The starting design is a 73-residue minibinder with three helices, two of which lie against a bacterial NIPSNAP domain-containing protein. All structures and binding effects described here are computed, with no measurements behind them.

Target: MKTYELRTYWLSTPEAAQAYVDTHWPRHIPSLSKFGITTRGIWLAAATEYDPSNRVVALVSYADGIDPAAASADFMGSADFREDMAGFSPADILRVEAVALEPAAASPLA

Starting design: NEDIKELAKLIRLARNALEEGSELFIYLSGAIEELLEKNEGEDDEEDREKLKKYKRELEIMVEKYEARRRRNQ

Predicted complex (target, then binder):
Amino acid sequence: MKTYELRTYWLSTPEAAQAYVDTHWPRHIPSLSKFGITTRGIWLAAATEYDPSNRVVALVSYADGIDPAAASADFMGSADFREDMAGFSPADILRVEAVALEPAAASPLA
Amino acid sequence: NEDIKELAKLIRLARNALEEGSELFIYLSGAIEELLEKNEGEDDEEDREKLKKYKRELEIMVEKYEARRRRNQ
Repeated sequence: MKTYELRTYWLSTPEAAQAYVDTHWPRHIPSLSKFGITTRGIWLAAATEYDPSNRVVALVSYADGIDPAAASADFMGSADFREDMAGFSPADILRVEAVALEPAAASPLA
Repeated sequence: NEDIKELAKLIRLARNALEEGSELFIYLSGAIEELLEKNEGEDDEEDREKLKKYKRELEIMVEKYEARRRRNQ
């Protein structure tokens, strides 16, 4: 059974969010796969009256037997990560939240 | 020095990430280290003192982050 994780990234500007989802996440997809991390979806969150923040949402899964925290840390410390983020300002990612998810029995994605 | 302004901003974000236990800290600490290395040859005395201060702050934060990770293993 795969471990899933929903990740939310808060970006400083709409432009940074767009660049993150359009340029940098596509670079991350093959890089993440080397670490046993599969990208299931990447979204720009719609701004609302209650949450006008610039957010990118990603759903990933971790291959069986992989420690998610260790795999993510290894990726973020890698040369692949550094190259993926070329041209992006680190100060534009203000916060990241990650929620571990167990697939429900009826879930199409399990 | 624009890099010193950027360092101040990145240090603040890294401290927040550390307090939250966020792995964003890994990215931010790498960026801080890169800027510190870029400015190793700084001639201005005041700026050199700021860079030394930020380097020590980064070292302390990295030790805290690594210690927390070891406890969770």

From the binder's first helix, L10 and L13 cover a target patch formed by P90, A91 and L94. On the second helix, L24 meets target I93, R95 and V96, I26 meets A73 and M76, and Y27 nestles among F81, M85, P90 and I93. Binder L28 and A31 also rest against target P90, while E23 hydrogen-bonds to target S72.

Every mutation is in the binder, and each candidate is built from and compared with the running best.

## Candidate 1

Q: What do E6L, E23M and L28Y do together?

A: They are predicted to improve binding and become part of the running best. M23 trades the hydrogen bond to target S72 for nonpolar contact with M76. Y28 replaces leucine's contact with target P90 with a hydrogen bond to the I93 backbone. L6, like the glutamate before it, only grazes target S89 and A91. No single mutation can be credited.

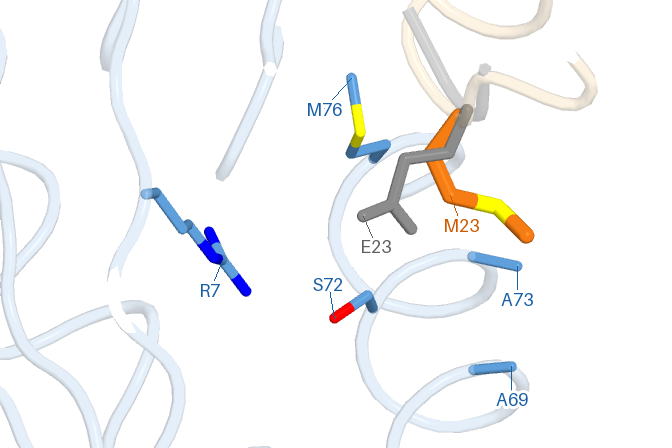
E23M near target R7, S72 and M76, with the old side chain gray, the new one orange and target residues blue. Throughout, dashed lines are the polar contacts of just the one model drawn; some don't hold up in repeat predictions, and the text doesn't count them.

## Candidate 2

Q: How do K9Y and L24F fare?

A: Predicted affinity is much lower. The new tyrosine makes fuller contact with target A91. F24 keeps target I93 and V96, loses R95, and reaches M76 and the target's own Y9. The ring may fit leucine's site poorly, though either mutation could be responsible.

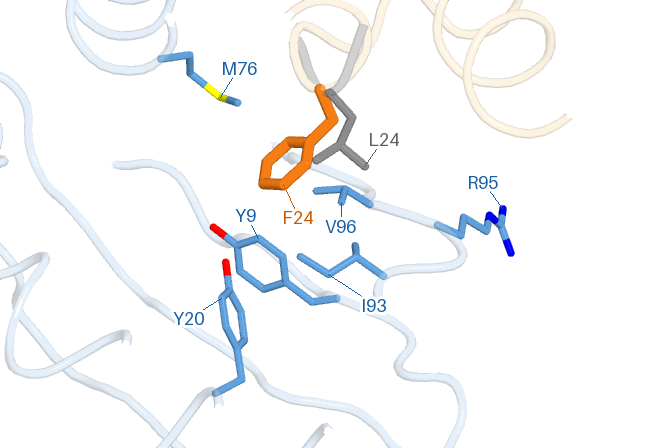
L24F among target Y9, M76, I93, R95 and V96.

## Candidate 3

Q: What about K9E and L10E, on the first helix?

A: Predicted binding is sharply reduced, and the binder cannot be placed reliably. K9 only brushes target A91, but L10 covers P90 and A91, nonpolar residues that would offer a buried charge little compensation.

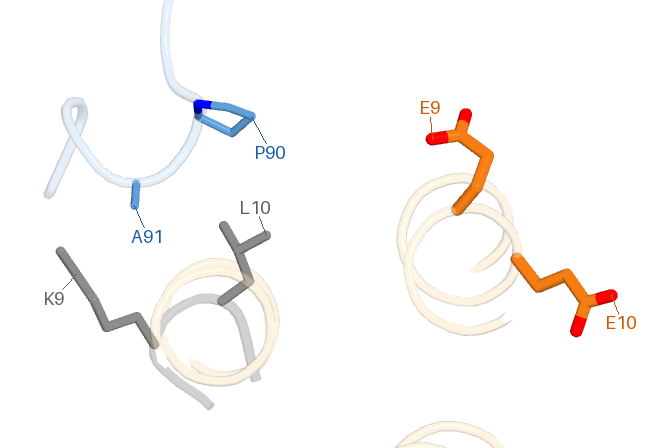
K9E and L10E beside target P90 and A91, laid onto the earlier design's pose.

## Candidate 4

Q: What happens with L6I and K9M?

A: The pair is predicted to be strongly deleterious. I6 loses a marginal contact with target S89 and A91, and M9 skims A91 as lysine does. Such small contact changes do not explain the drop.

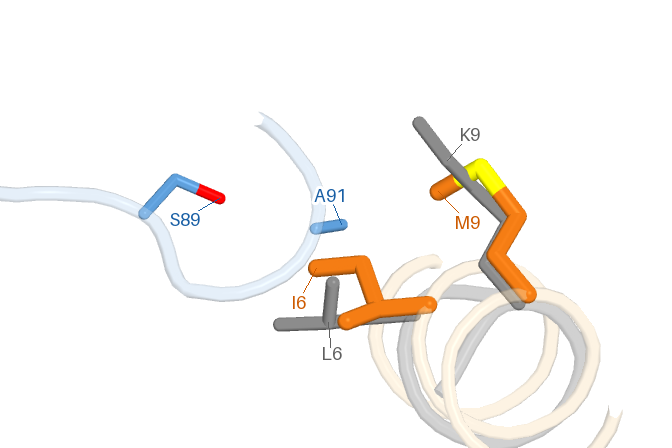
L6I and K9M near target S89 and A91.

## Candidate 5

Q: How does the second helix take Y27I, Y28A and A31L?

A: This candidate comes out far behind in the prediction, with its position uncertain. It removes the ring lying against target F81 and M85, drops the hydrogen bond to I93 and adds bulk beside P90. Any of these could disturb the fit.

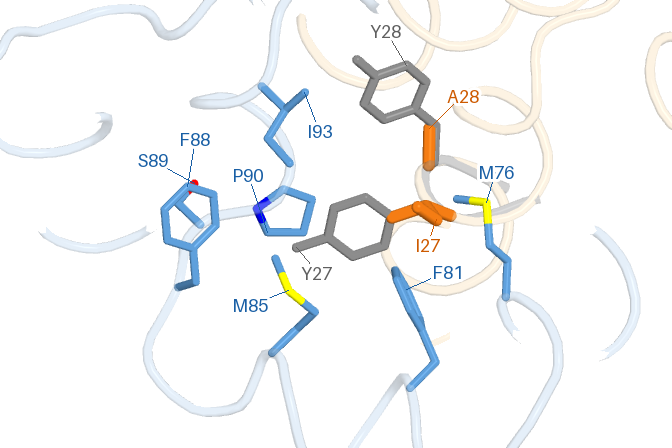
Y27I and Y28A with target F81, M85, P90 and I93, laid onto the earlier design's pose.

## Candidate 6

Q: What follows from G30N and E63K?

A: Predicted binding is improved, and both are carried forward. N30 lightly reaches target M76 and G77, where glycine makes no lasting contact. Position 63, on the third helix, stays clear of the target. Replacing flexible glycine may steady the second helix, but the contacts explain little.

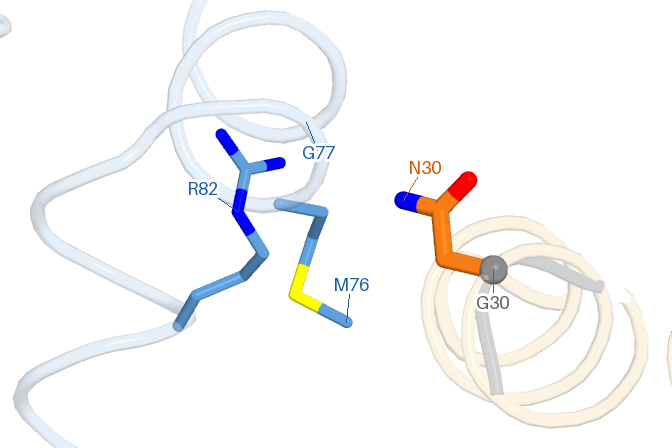
G30N near target M76, G77 and R82.

## Candidate 7

Q: Where do R12I and A31S leave the design?

A: Predicted affinity is higher, making this the running best. S31 sits against target P90 just as alanine does, remaining small while adding a hydroxyl. Position 12, on the first helix, engages the target neither before nor after. The contacts leave this gain unexplained.

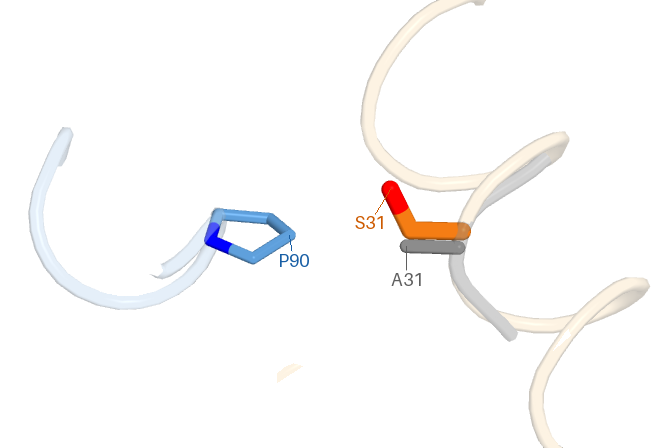
A31S beside target P90.

## Candidate 8

Q: What is the effect of L10F and M23R?

A: They are predicted to impair binding severely, and no dependable arrangement emerges. In the running best, M23 now lies against target R7, so arginine here could bring like charges together. F10 may also be too bulky for leucine's place against target P90 and A91.

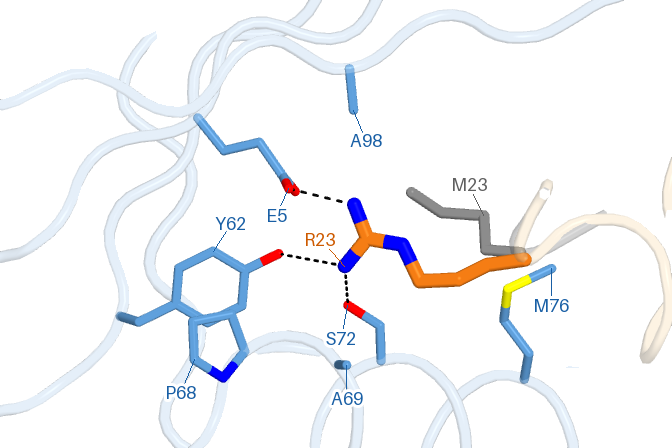
M23R with target E5, S72, M76 and A98.

## Candidate 9

Q: How do L10D, Y28W and E34D compare?

A: Predicted binding is greatly reduced, and the docking is uncertain. D10 brings charge to the nonpolar target P90 and A91, and W28 removes the tyrosine that bonds to I93. Binder E34 forms a salt bridge with target R82 in the running best, which the shorter aspartate might struggle to maintain.

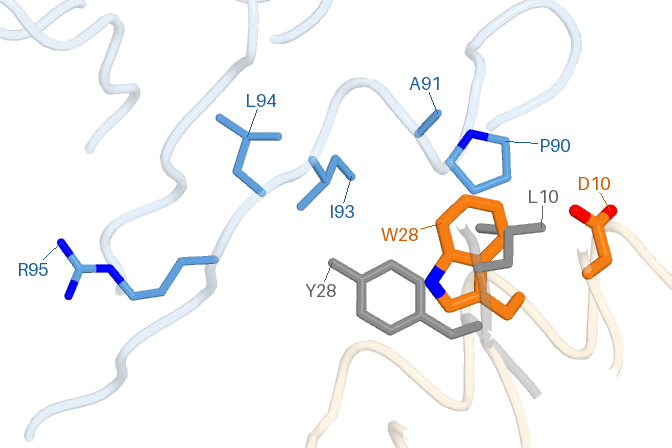
L10D and Y28W near target P90, A91 and I93.

## Candidate 10

Q: What do E20R, Y28F and S31R bring?

A: Predicted affinity is far lower, with no trustworthy placement. E20, on the first helix, has no regular target partner to lose. However, F28 lacks a hydroxyl to bond to the target's I93 backbone, and R31 puts a long, charged side chain where little serine meets P90.

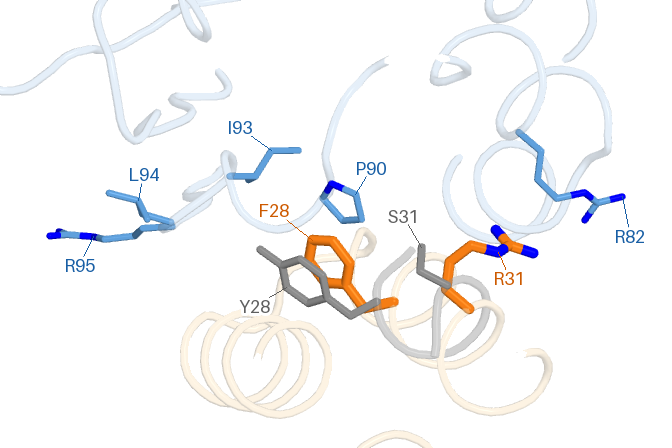
Y28F and S31R near target R82, P90 and I93.

## Candidate 11

Q: And E33K with R68Q?

A: The pair is predicted to be about neutral and is not kept. These positions, on the second and third helices, make no sustained target contact before or after, which plausibly explains their tolerance of altered charge.

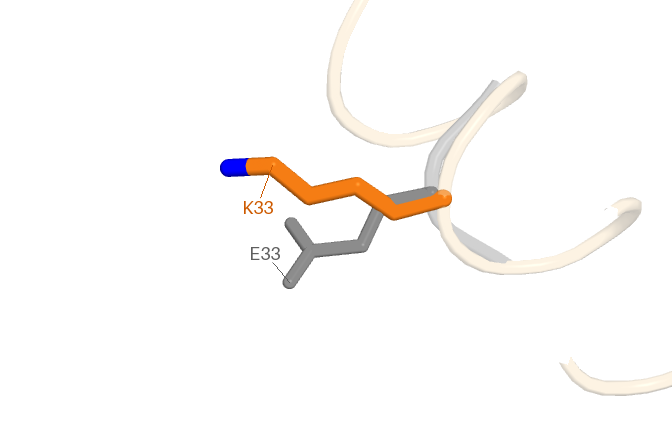
E33K, with no target residue close enough to be drawn.

## Candidate 12

Q: What comes of L13E, Y28R and E34M?

A: They are predicted to be highly deleterious, leaving the binder's position unresolved. E13 puts charge where leucine covers target A91 and L94. R28 replaces the tyrosine bonded to target I93, and uncharged M34 cannot form a salt bridge with R82.

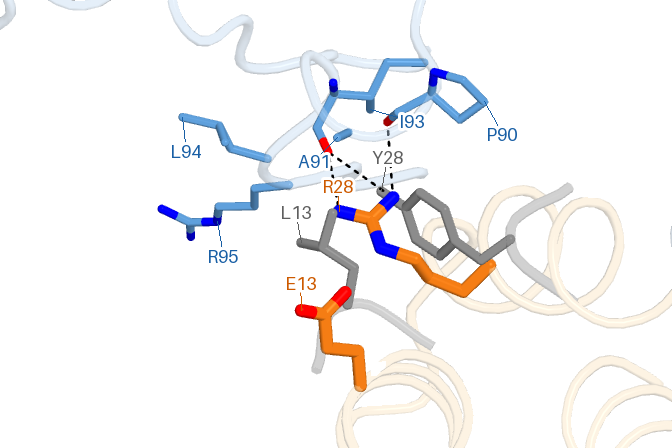
L13E and Y28R near target A91, I93 and L94.

## Candidate 13

Q: How does the first helix take L6F, L10A and E20R?

A: The candidate falls far behind in the prediction and cannot be positioned with confidence. L6 is peripheral and E20 has no firm target contact, so one suspect is A10, probably too short to cover target P90 and A91 as leucine does.

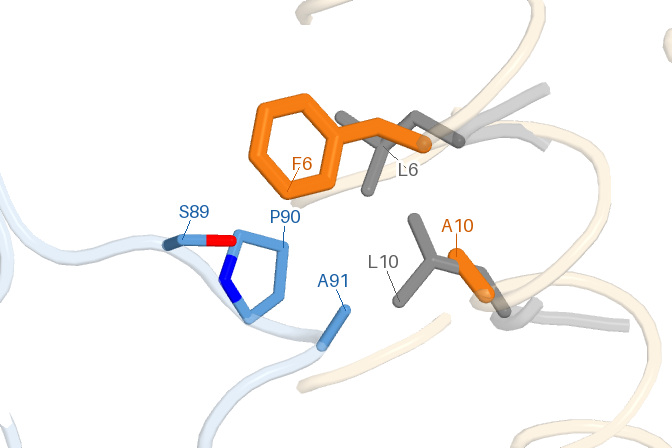
L6F and L10A near target S89, P90 and A91.

## Candidate 14

Q: What happens with L13Q and Y28W?

A: Predicted binding is much reduced. Q13 exchanges nonpolar contact with target A91 and L94 for a hydrogen bond to the I93 backbone. W28 bonds to the target backbone at P90 instead of I93, and leans against P90, I93 and L94. Binder M23 gains target M76, but L24 loses I93. The new contacts apparently do not compensate for those displaced.

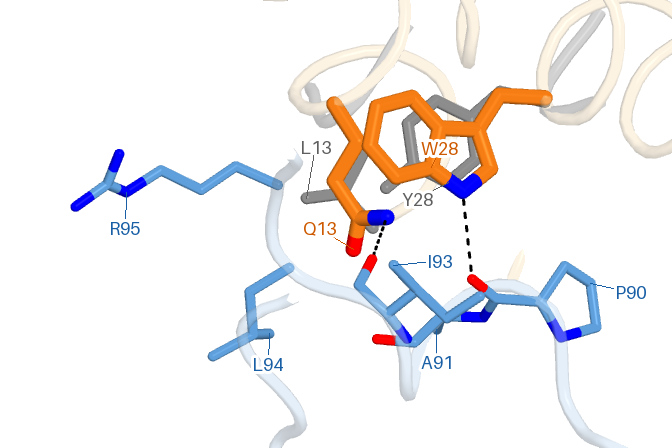
L13Q and Y28W with target P90, A91, I93 and L94.

## Candidate 15

Q: How about E20N, Y28F and N30P?

A: These are predicted to impair binding greatly, and the modelled placement is unreliable. E20 has little target contact to give up, but F28 forfeits the hydrogen bond to target I93. Proline at 30, near target M76 and G77, lacks a backbone NH and could kink the helix.

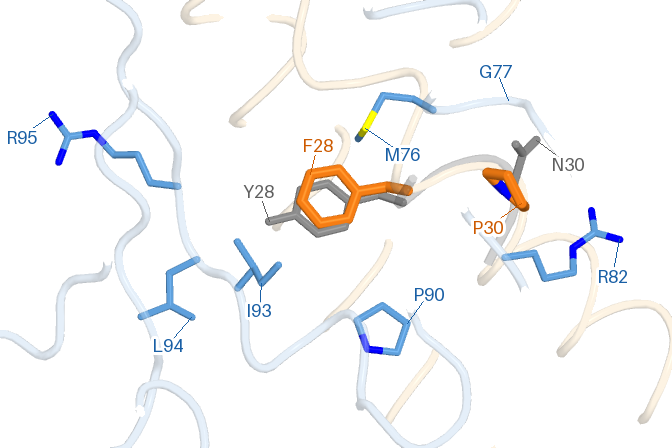
Y28F and N30P near target M76, G77 and I93, laid onto the earlier design's pose.

## Candidate 16

Q: What do the aromatic swaps Y27F and Y28W do?

A: Predicted affinity is much lower. F27 preserves tyrosine's contacts with target F81, M85 and P90. W28 again moves the hydrogen bond from target I93 to P90, while binder M23 gains M76 and L24 loses R95. The larger ring may shift the helix, although Y27F could also contribute.

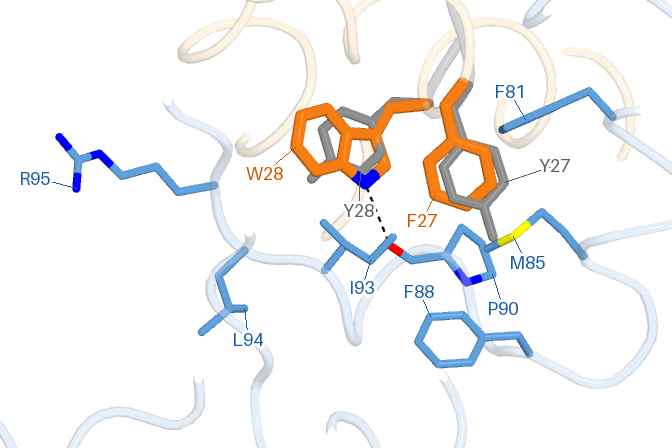
Y27F and Y28W with target F81, M85, P90 and I93.

## Candidate 17

Q: What is the result of L6Y, Y27H and E34Q?

A: Predicted binding is heavily reduced, with no convincing docked structure. H27 offers a smaller, more polar ring to the greasy target F81 and M85. Q34 lacks the charge that pairs with target R82, and Y6 adds bulk near S89 and A91.

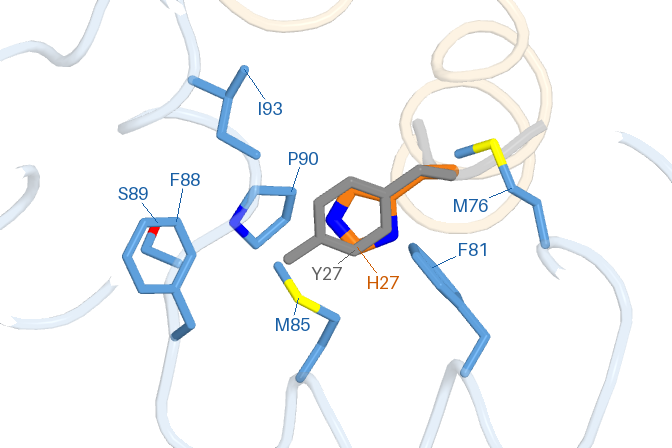
Y27H among target F81, M85, P90 and I93.

## Candidate 18

Q: How do Y27W and Y28L fare?

A: They come out behind in the prediction. W27 keeps target F81, M85 and P90 and adds F88, S89 and I93. L28 returns to target P90, giving up the hydrogen bond to I93. Binder K9 also loses target A91, and E34 its salt bridge with R82. Broader contact at one position seems not to offset these losses.

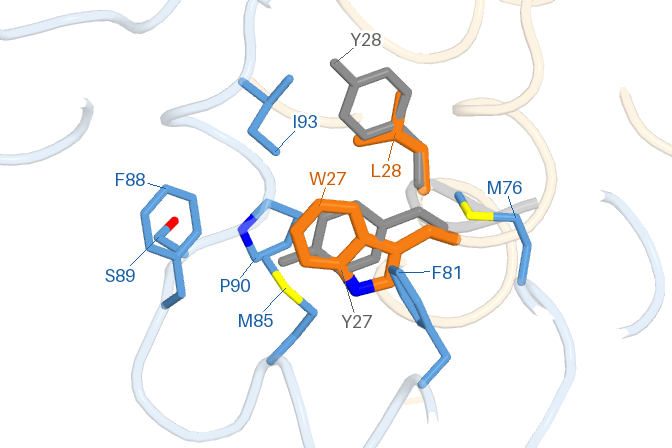
Y27W and Y28L with target F81, M85, F88, P90 and I93.

## What the target wants

The best design overall is candidate 7, carrying E6L, R12I, E23M, L28Y, G30N, A31S and E63K. Its interface is modelled with confidence, and its predicted binding is much improved over the start.

Final design: NEDIKLLAKLIILARNALEEGSMLFIYYSNSIEELLEKNEGEDDEEDREKLKKYKRELEIMVKKYEARRRRNQ

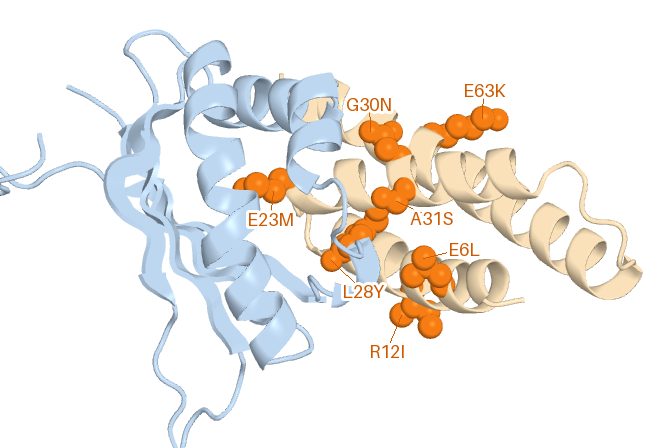
The final complex, with the target pale blue, the binder pale orange and side chains that differ from the start as orange spheres.

Because mutations come in groups, preferences at single positions are inferences. The predictions favor a largely nonpolar interface: binder L10 and L13 over target P90, A91 and L94, L24 against I93, R95 and V96, I26 against A73 and M76, and Y27 beside F81 and M85. Around these, they favor tyrosine at 28 to bond to the target's I93 backbone, a small residue at 31 against P90, uncharged methionine at 23 beside R7, lysine at 9 along A91, and glutamate at 34 to pair with R82.

They disfavor candidates that put charged or polar residues at binder 10 or 13, enlarge 10, 24 or 31, replace either interface tyrosine, or introduce proline into the second helix. Extra contacts alone do not earn higher predicted affinity when existing ones are lost along the way.